Engineer: The binder covers a largely helical surface of a DUF721 domain-containing protein from the Parcubacteria group, where nonpolar side chains lie among charged ones.

The target is: MAMKSLGEILKKQMKQQAPGWKHVEASLVVEKTNDVLLEFFGVESKRFAQAVYFKERTISITCLSSVMAQEIKLNEKKIITAINNKLGGQTVEKVRYLA

The starting 77-residue minibinder is: DEALERAFREVAPGLSPKKRREALMSYRLYVKVLRRLQAKLAAADPGDEERVAQLEFDIDLVRDAIRAMIKYYAQHQ

Analyst: Its second and third helices form the interface. Every structure and outcome here is computed, with no experiment behind it. Each mutant is compared with the template, the leading design at that point. Substituted residues are the binder's, and the partners they touch are the target's.

Engineer: Up, down or flat: predicted binding after D64F and A68I?

Analyst: Sharply down. D64 formed a salt bridge with target K32, which phenylalanine cannot do, and A68 grazed V24 and S27. The mutant has no reliable placement, so its new contacts are unknown.

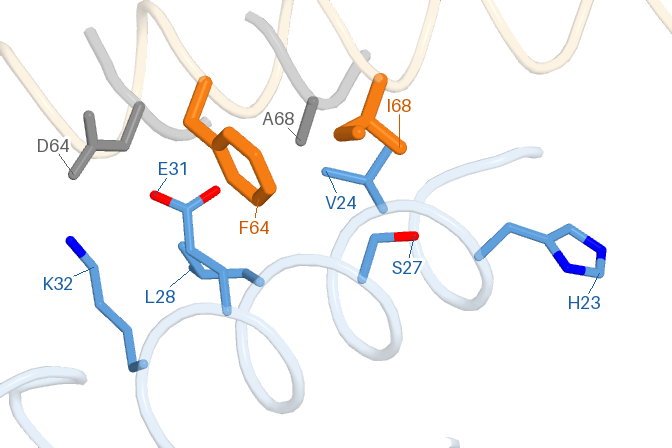
D64F and A68I near target V24, S27 and K32, with old side chains gray, new ones orange and target residues blue. Dashes in these pictures mark polar contacts in a single prediction; the discussion ignores those that don't recur across predictions.

Engineer: True or false: Y30L, L61K, A65G and Y73F strengthen predicted binding.

Analyst: False; it gets much weaker, with no dependable pose. Y30 lay against target M14, W21 and V24, and L61 against L6 and L87. Lysine brings charge to that greasy patch, and glycine may loosen the helix.

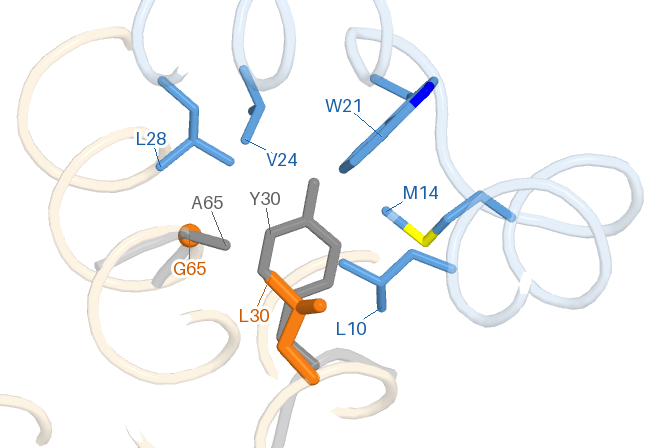
Y30L and A65G, overlaid on the earlier pose, near target M14, W21 and V24.

Engineer: Verdict on Y30T, L61I, A65I and Y72L?

Analyst: Predicted to be very detrimental, leaving the placement uncertain. The rings that met target W21 and H23 both disappear, though any of the substitutions could be responsible.

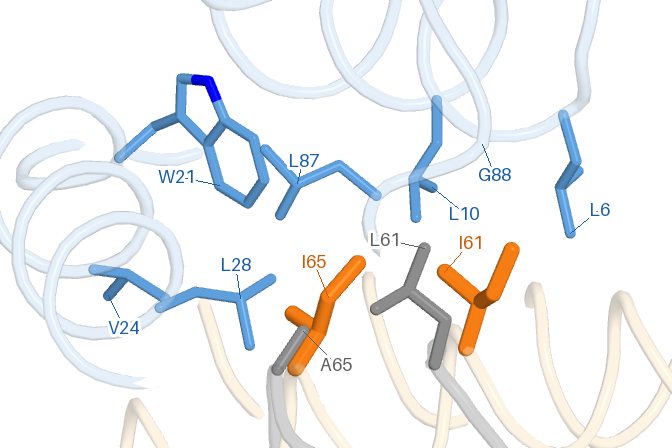
L61I and A65I near target L6, V24, L28 and L87.

Engineer: Which way does predicted binding go with V33N, Q54I, F57L and L61D?

Analyst: Far down, without a trustworthy pose. V33 touched target L10, and L61 touched L6 and L87. Burying polar replacements against leucines is probably costly.

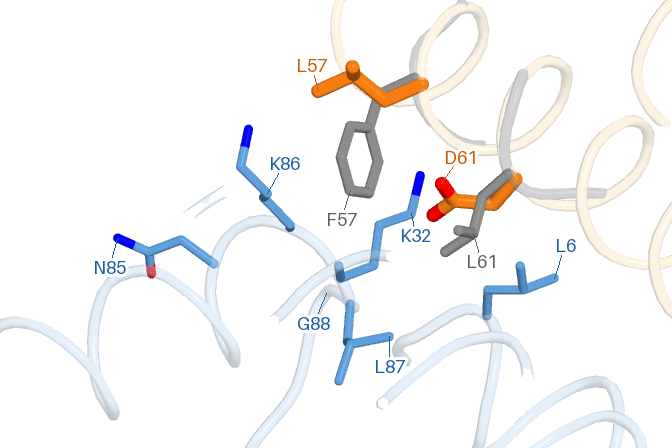
F57L and L61D, overlaid on the earlier pose, near target L6, K86 and L87.

Engineer: True or false: L29N and Y72T improve predicted binding.

Analyst: False; it falls steeply, and no pose is convincing. L29 covered target M14 and A18, while Y72 rested on H23. Smaller, polar side chains plausibly cover them less well.

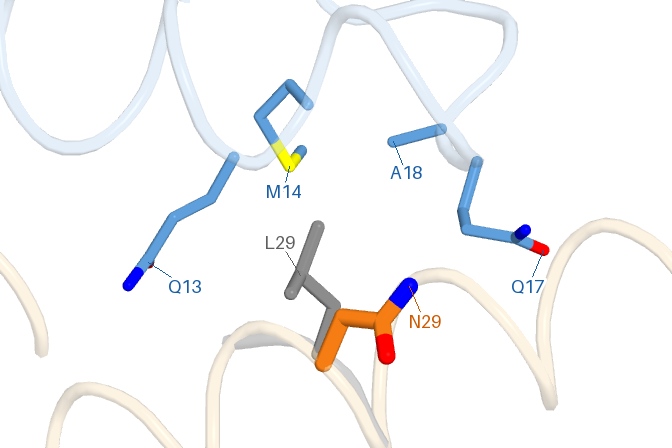
L29N, overlaid on the earlier pose, near target M14 and A18.

Engineer: Your verdict on E22W, Y30N, D58N and L61A?

Analyst: Detrimental in the prediction, with the docking unresolved. Y30N and L61A remove bulk that met target W21 and L87, a possible cause.

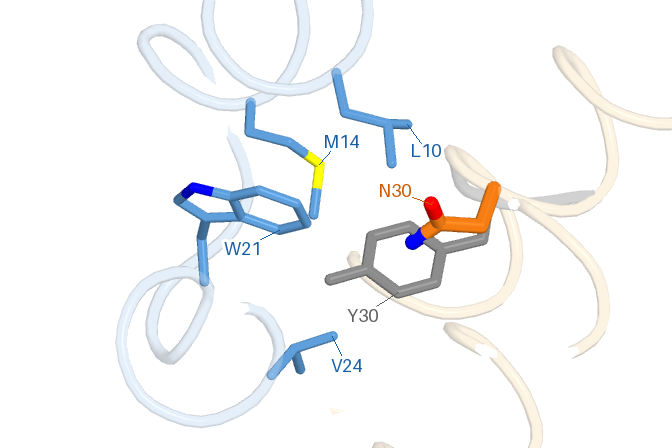
Y30N, overlaid on the earlier pose, near target M14, W21 and V24.

Engineer: Up, down or flat for M25Q, F57H, A65I and Y73W?

Analyst: Predicted binding goes well down. F57 leaned on target K86 and G88, while the other positions made only glancing contact. Without a credible pose, the cause stays open.

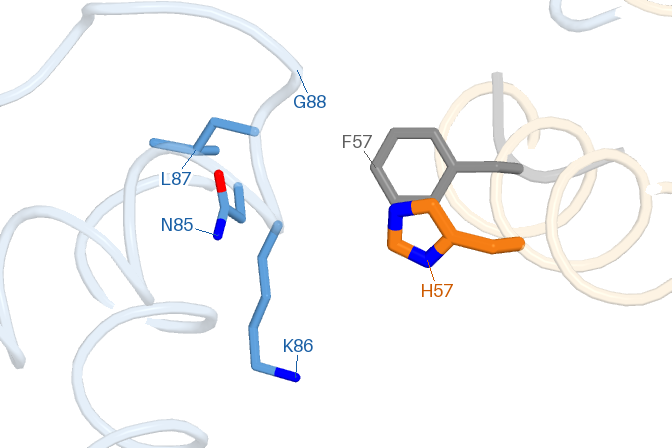
F57H near target K86, L87 and G88.

Engineer: True or false: K40E and A65I strengthen predicted binding.

Analyst: True, it improves greatly. A65 only skimmed target L10, V24 and L28, whereas I65 presses against M14 and W21, apparently filling nonpolar space. E40 reaches L6, as does binder L37, though Y30 loses V24. The substitutions share the credit, and both enter the template. A65I also appeared in losing mutants, so its company seems to matter.

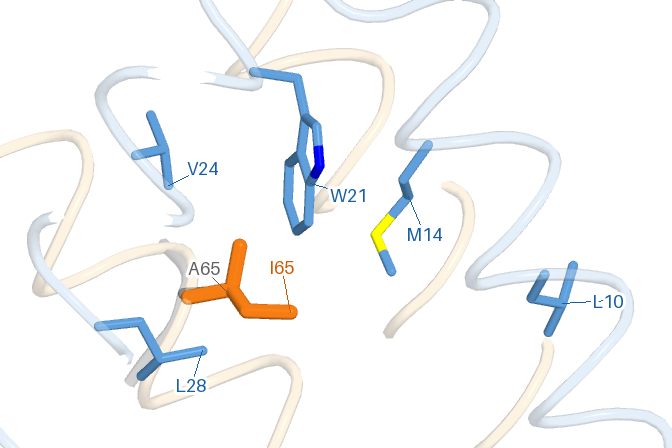
A65I near target M14, W21, V24 and L28.

Engineer: Verdict on F57T, D58H, L61W and Y72L?

Analyst: Strongly detrimental, as modelled. W61 reaches target K11, M14 and W21 and hydrogen-bonds to the L87 backbone, but T57 gives up the hold on K86 and G88. Added contacts need not mean a better fit.

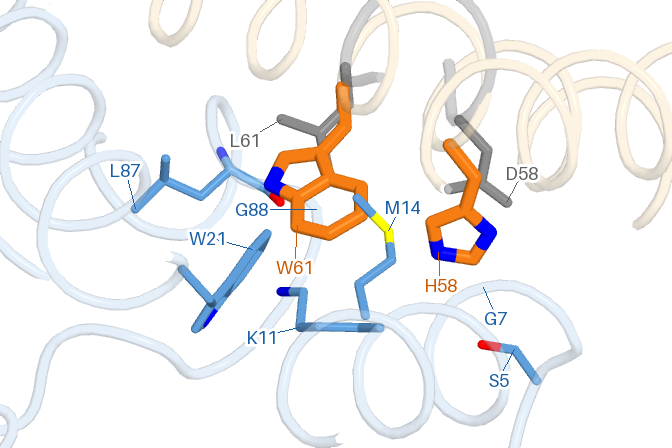
L61W and D58H near target G7, M14, W21 and L87.

Engineer: Does predicted binding rise, fall or hold with S26T and L29F?

Analyst: It falls a long way. Position 26 loses its hydrogen bond to the target P19 backbone, position 29 loses A18, and binder Y30 leaves W21. The bulkier pair may crowd this loop.

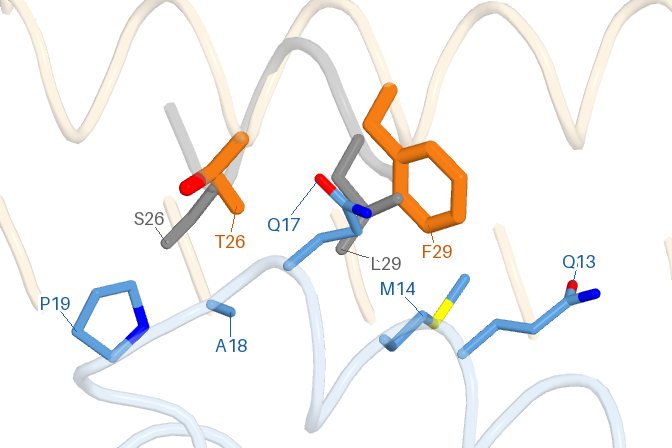
L29F and S26T near target Q17, A18 and P19.

Engineer: True or false: M25Q, L29V, V62T and A68L strengthen predicted binding.

Analyst: True, it improves. Q25 keeps target P19 and adds a hydrogen bond to the Q17 backbone, which methionine's side chain cannot donate. V29 retains Q17 and A18, T62 settles against M14, and L68 extends from L28 to S27. All four join the template, with none individually credited.

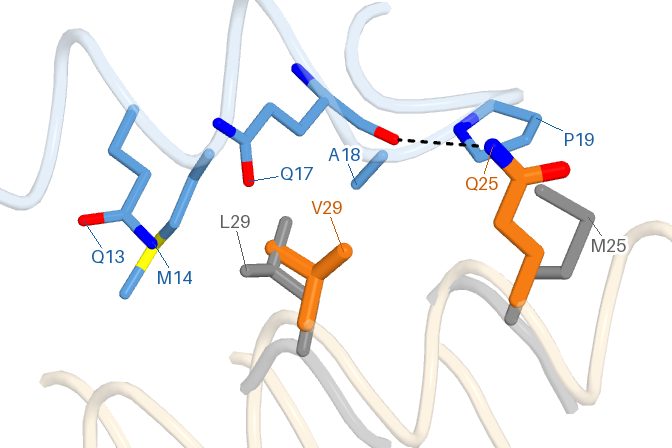
L29V and M25Q near target Q17, A18 and P19.

Engineer: Verdict on E22D and F57H?

Analyst: Neutral in the prediction. D22 still meets target P19, and H57 trades phenylalanine's packing for a hydrogen bond to the K86 backbone, perhaps an even exchange. The template stays.

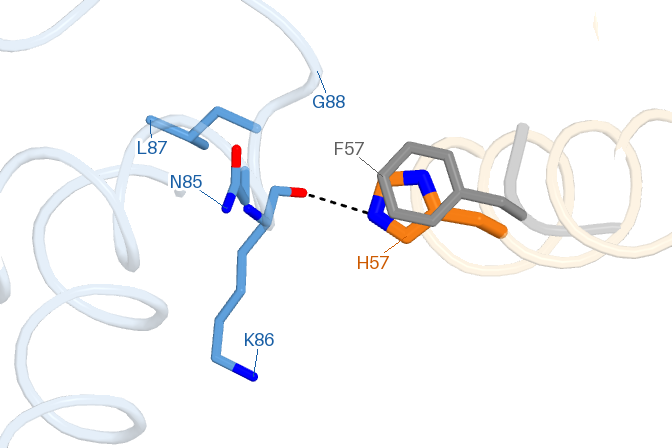
F57H near target K86, L87 and G88.

Engineer: Up, down or flat after Y30E and Y73E?

Analyst: Predicted binding is far down. Y30 covered target M14, A18 and W21, but E30 only brushes M14. The binder shifts, and its Q25 loses Q17 and P19. A carboxylate probably suits this nonpolar patch poorly.

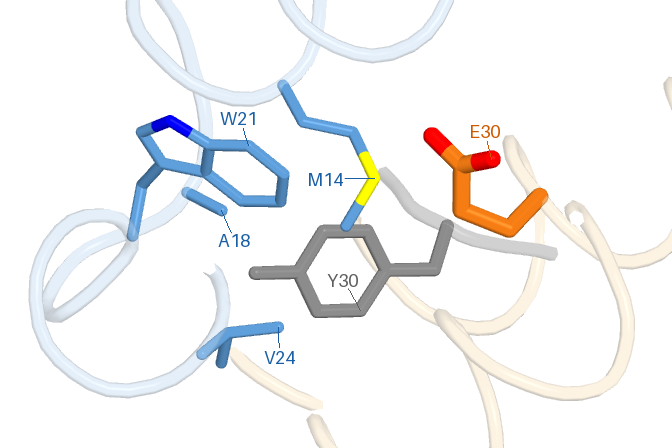
Y30E near target M14, A18 and W21.

Engineer: True or false: E22G, I65A, L68F and Y73H help predicted binding.

Analyst: False; it weakens greatly. A65 loses target M14 and W21, likely leaving a gap, and G22 loses P19. F68 reaches E31, but that does not rescue the mutant.

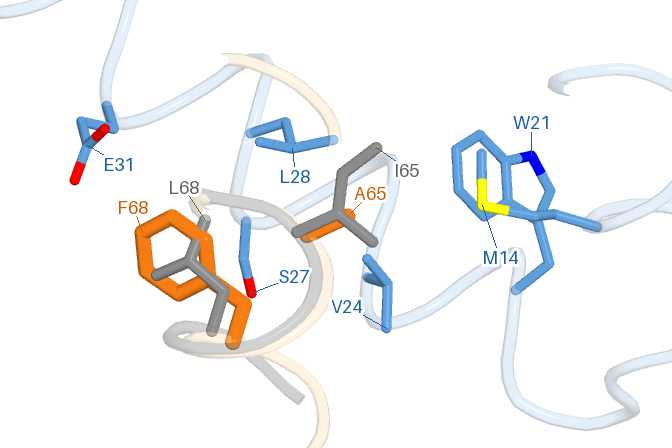
L68F and I65A near target M14, W21, L28 and E31.

Engineer: Verdict on E22D with Y73W?

Analyst: A large predicted loss. Both positions leave target P19, and binder Q25 and S26 lose their hydrogen bonds to the target backbone. E22D was tolerated alongside F57H, so suspicion falls on the bulky tryptophan or the pairing.

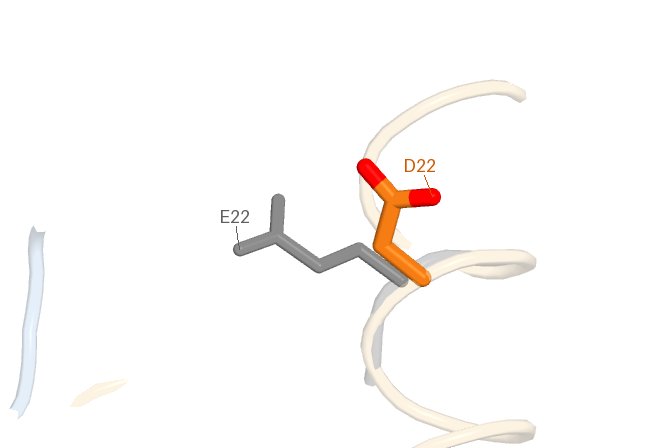
E22D, with the old binder overlaid on the new pose and no target residue close enough to draw.

Engineer: Where does predicted binding go with R21K, V29S, V33I and I65A?

Analyst: Steeply down. S29 hydrogen-bonds to the target Q17 backbone, but A65 keeps only M14, I33 leaves L10, and binder L37 and E40 release L6. Lost nonpolar contact is a likely explanation.

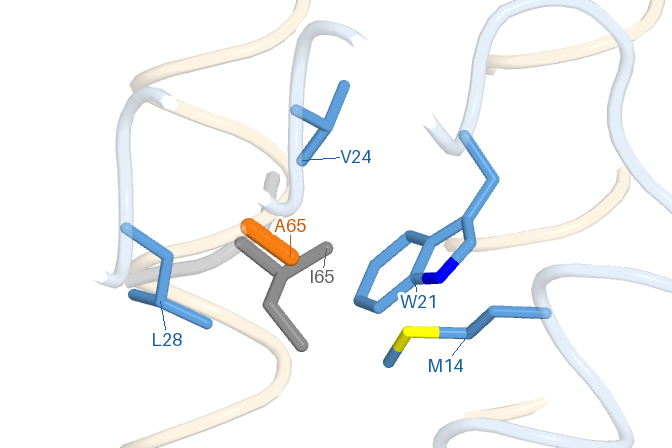
I65A near target M14, W21, V24 and L28.

Engineer: True or false: E22P, Y30S, R36Y and D64N strengthen predicted binding.

Analyst: False; it is much weaker. S30 meets target L10 instead of M14, A18 and W21, and uncharged N64 loses the K32 salt bridge. The binder moves, breaking its hydrogen bonds to Q17 and P19.

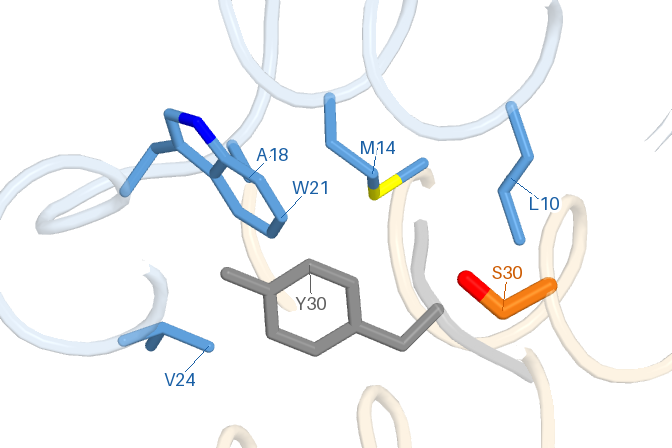
Y30S near target L10, M14, A18 and W21.

Engineer: Verdict on R36I, L55T, R67S and L68R?

Analyst: Predicted to be highly detrimental. R68 takes over the salt bridge from R67 to target E31 and hydrogen-bonds to S27, while binder I65 loses L28. These contacts do not readily explain so large a drop.

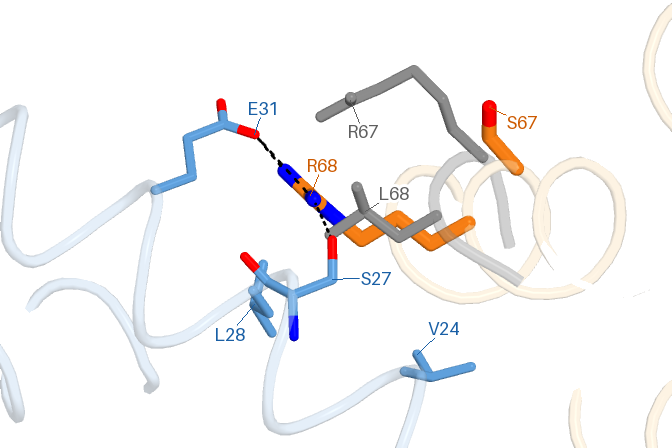
L68R and R67S near target S27, L28 and E31.

Engineer: Which design leads overall?

Analyst: The one carrying M25Q, L29V, K40E, V62T, A65I and A68L. Its modelled interface is confident, and its predicted binding is far better than the start's.

Its sequence is: DEALERAFREVAPGLSPKKRREALQSYRVYVKVLRRLQAELAAADPGDEERVAQLEFDIDLTRDIIRLMIKYYAQHQ

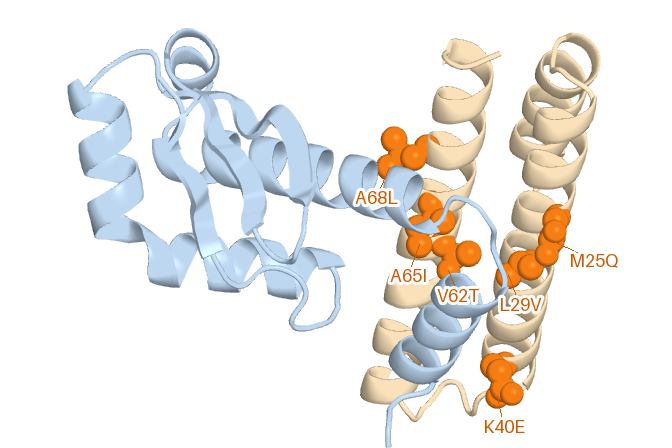
The final complex, with the target pale blue, the binder pale orange and side chains that differ from the start as orange spheres.

Engineer: What does this target want from a binder?

Analyst: The predictions favor nonpolar cover for target M14, W21, V24 and L28, chiefly from an aromatic Y30 and a branched I65, with L61, L68 and M69 alongside. Binder V33 and L37 cover target L10, Y72 meets H23, and position 57 takes a ring, phenylalanine or possibly histidine, beside K86.

Around target Q17 to P19, they favor a compact V29 and side chains that hydrogen-bond to backbone, as Q25 and S26 do. At the edge, binder D64 pairs with K32, despite nearby E31, and R67 pairs with E31.

They disfavor shrinking 30 or 65, putting charge at 30 or 61, and adding bulk at 26, 29 or 73. Substitutions always came in groups, so each preference remains an inference.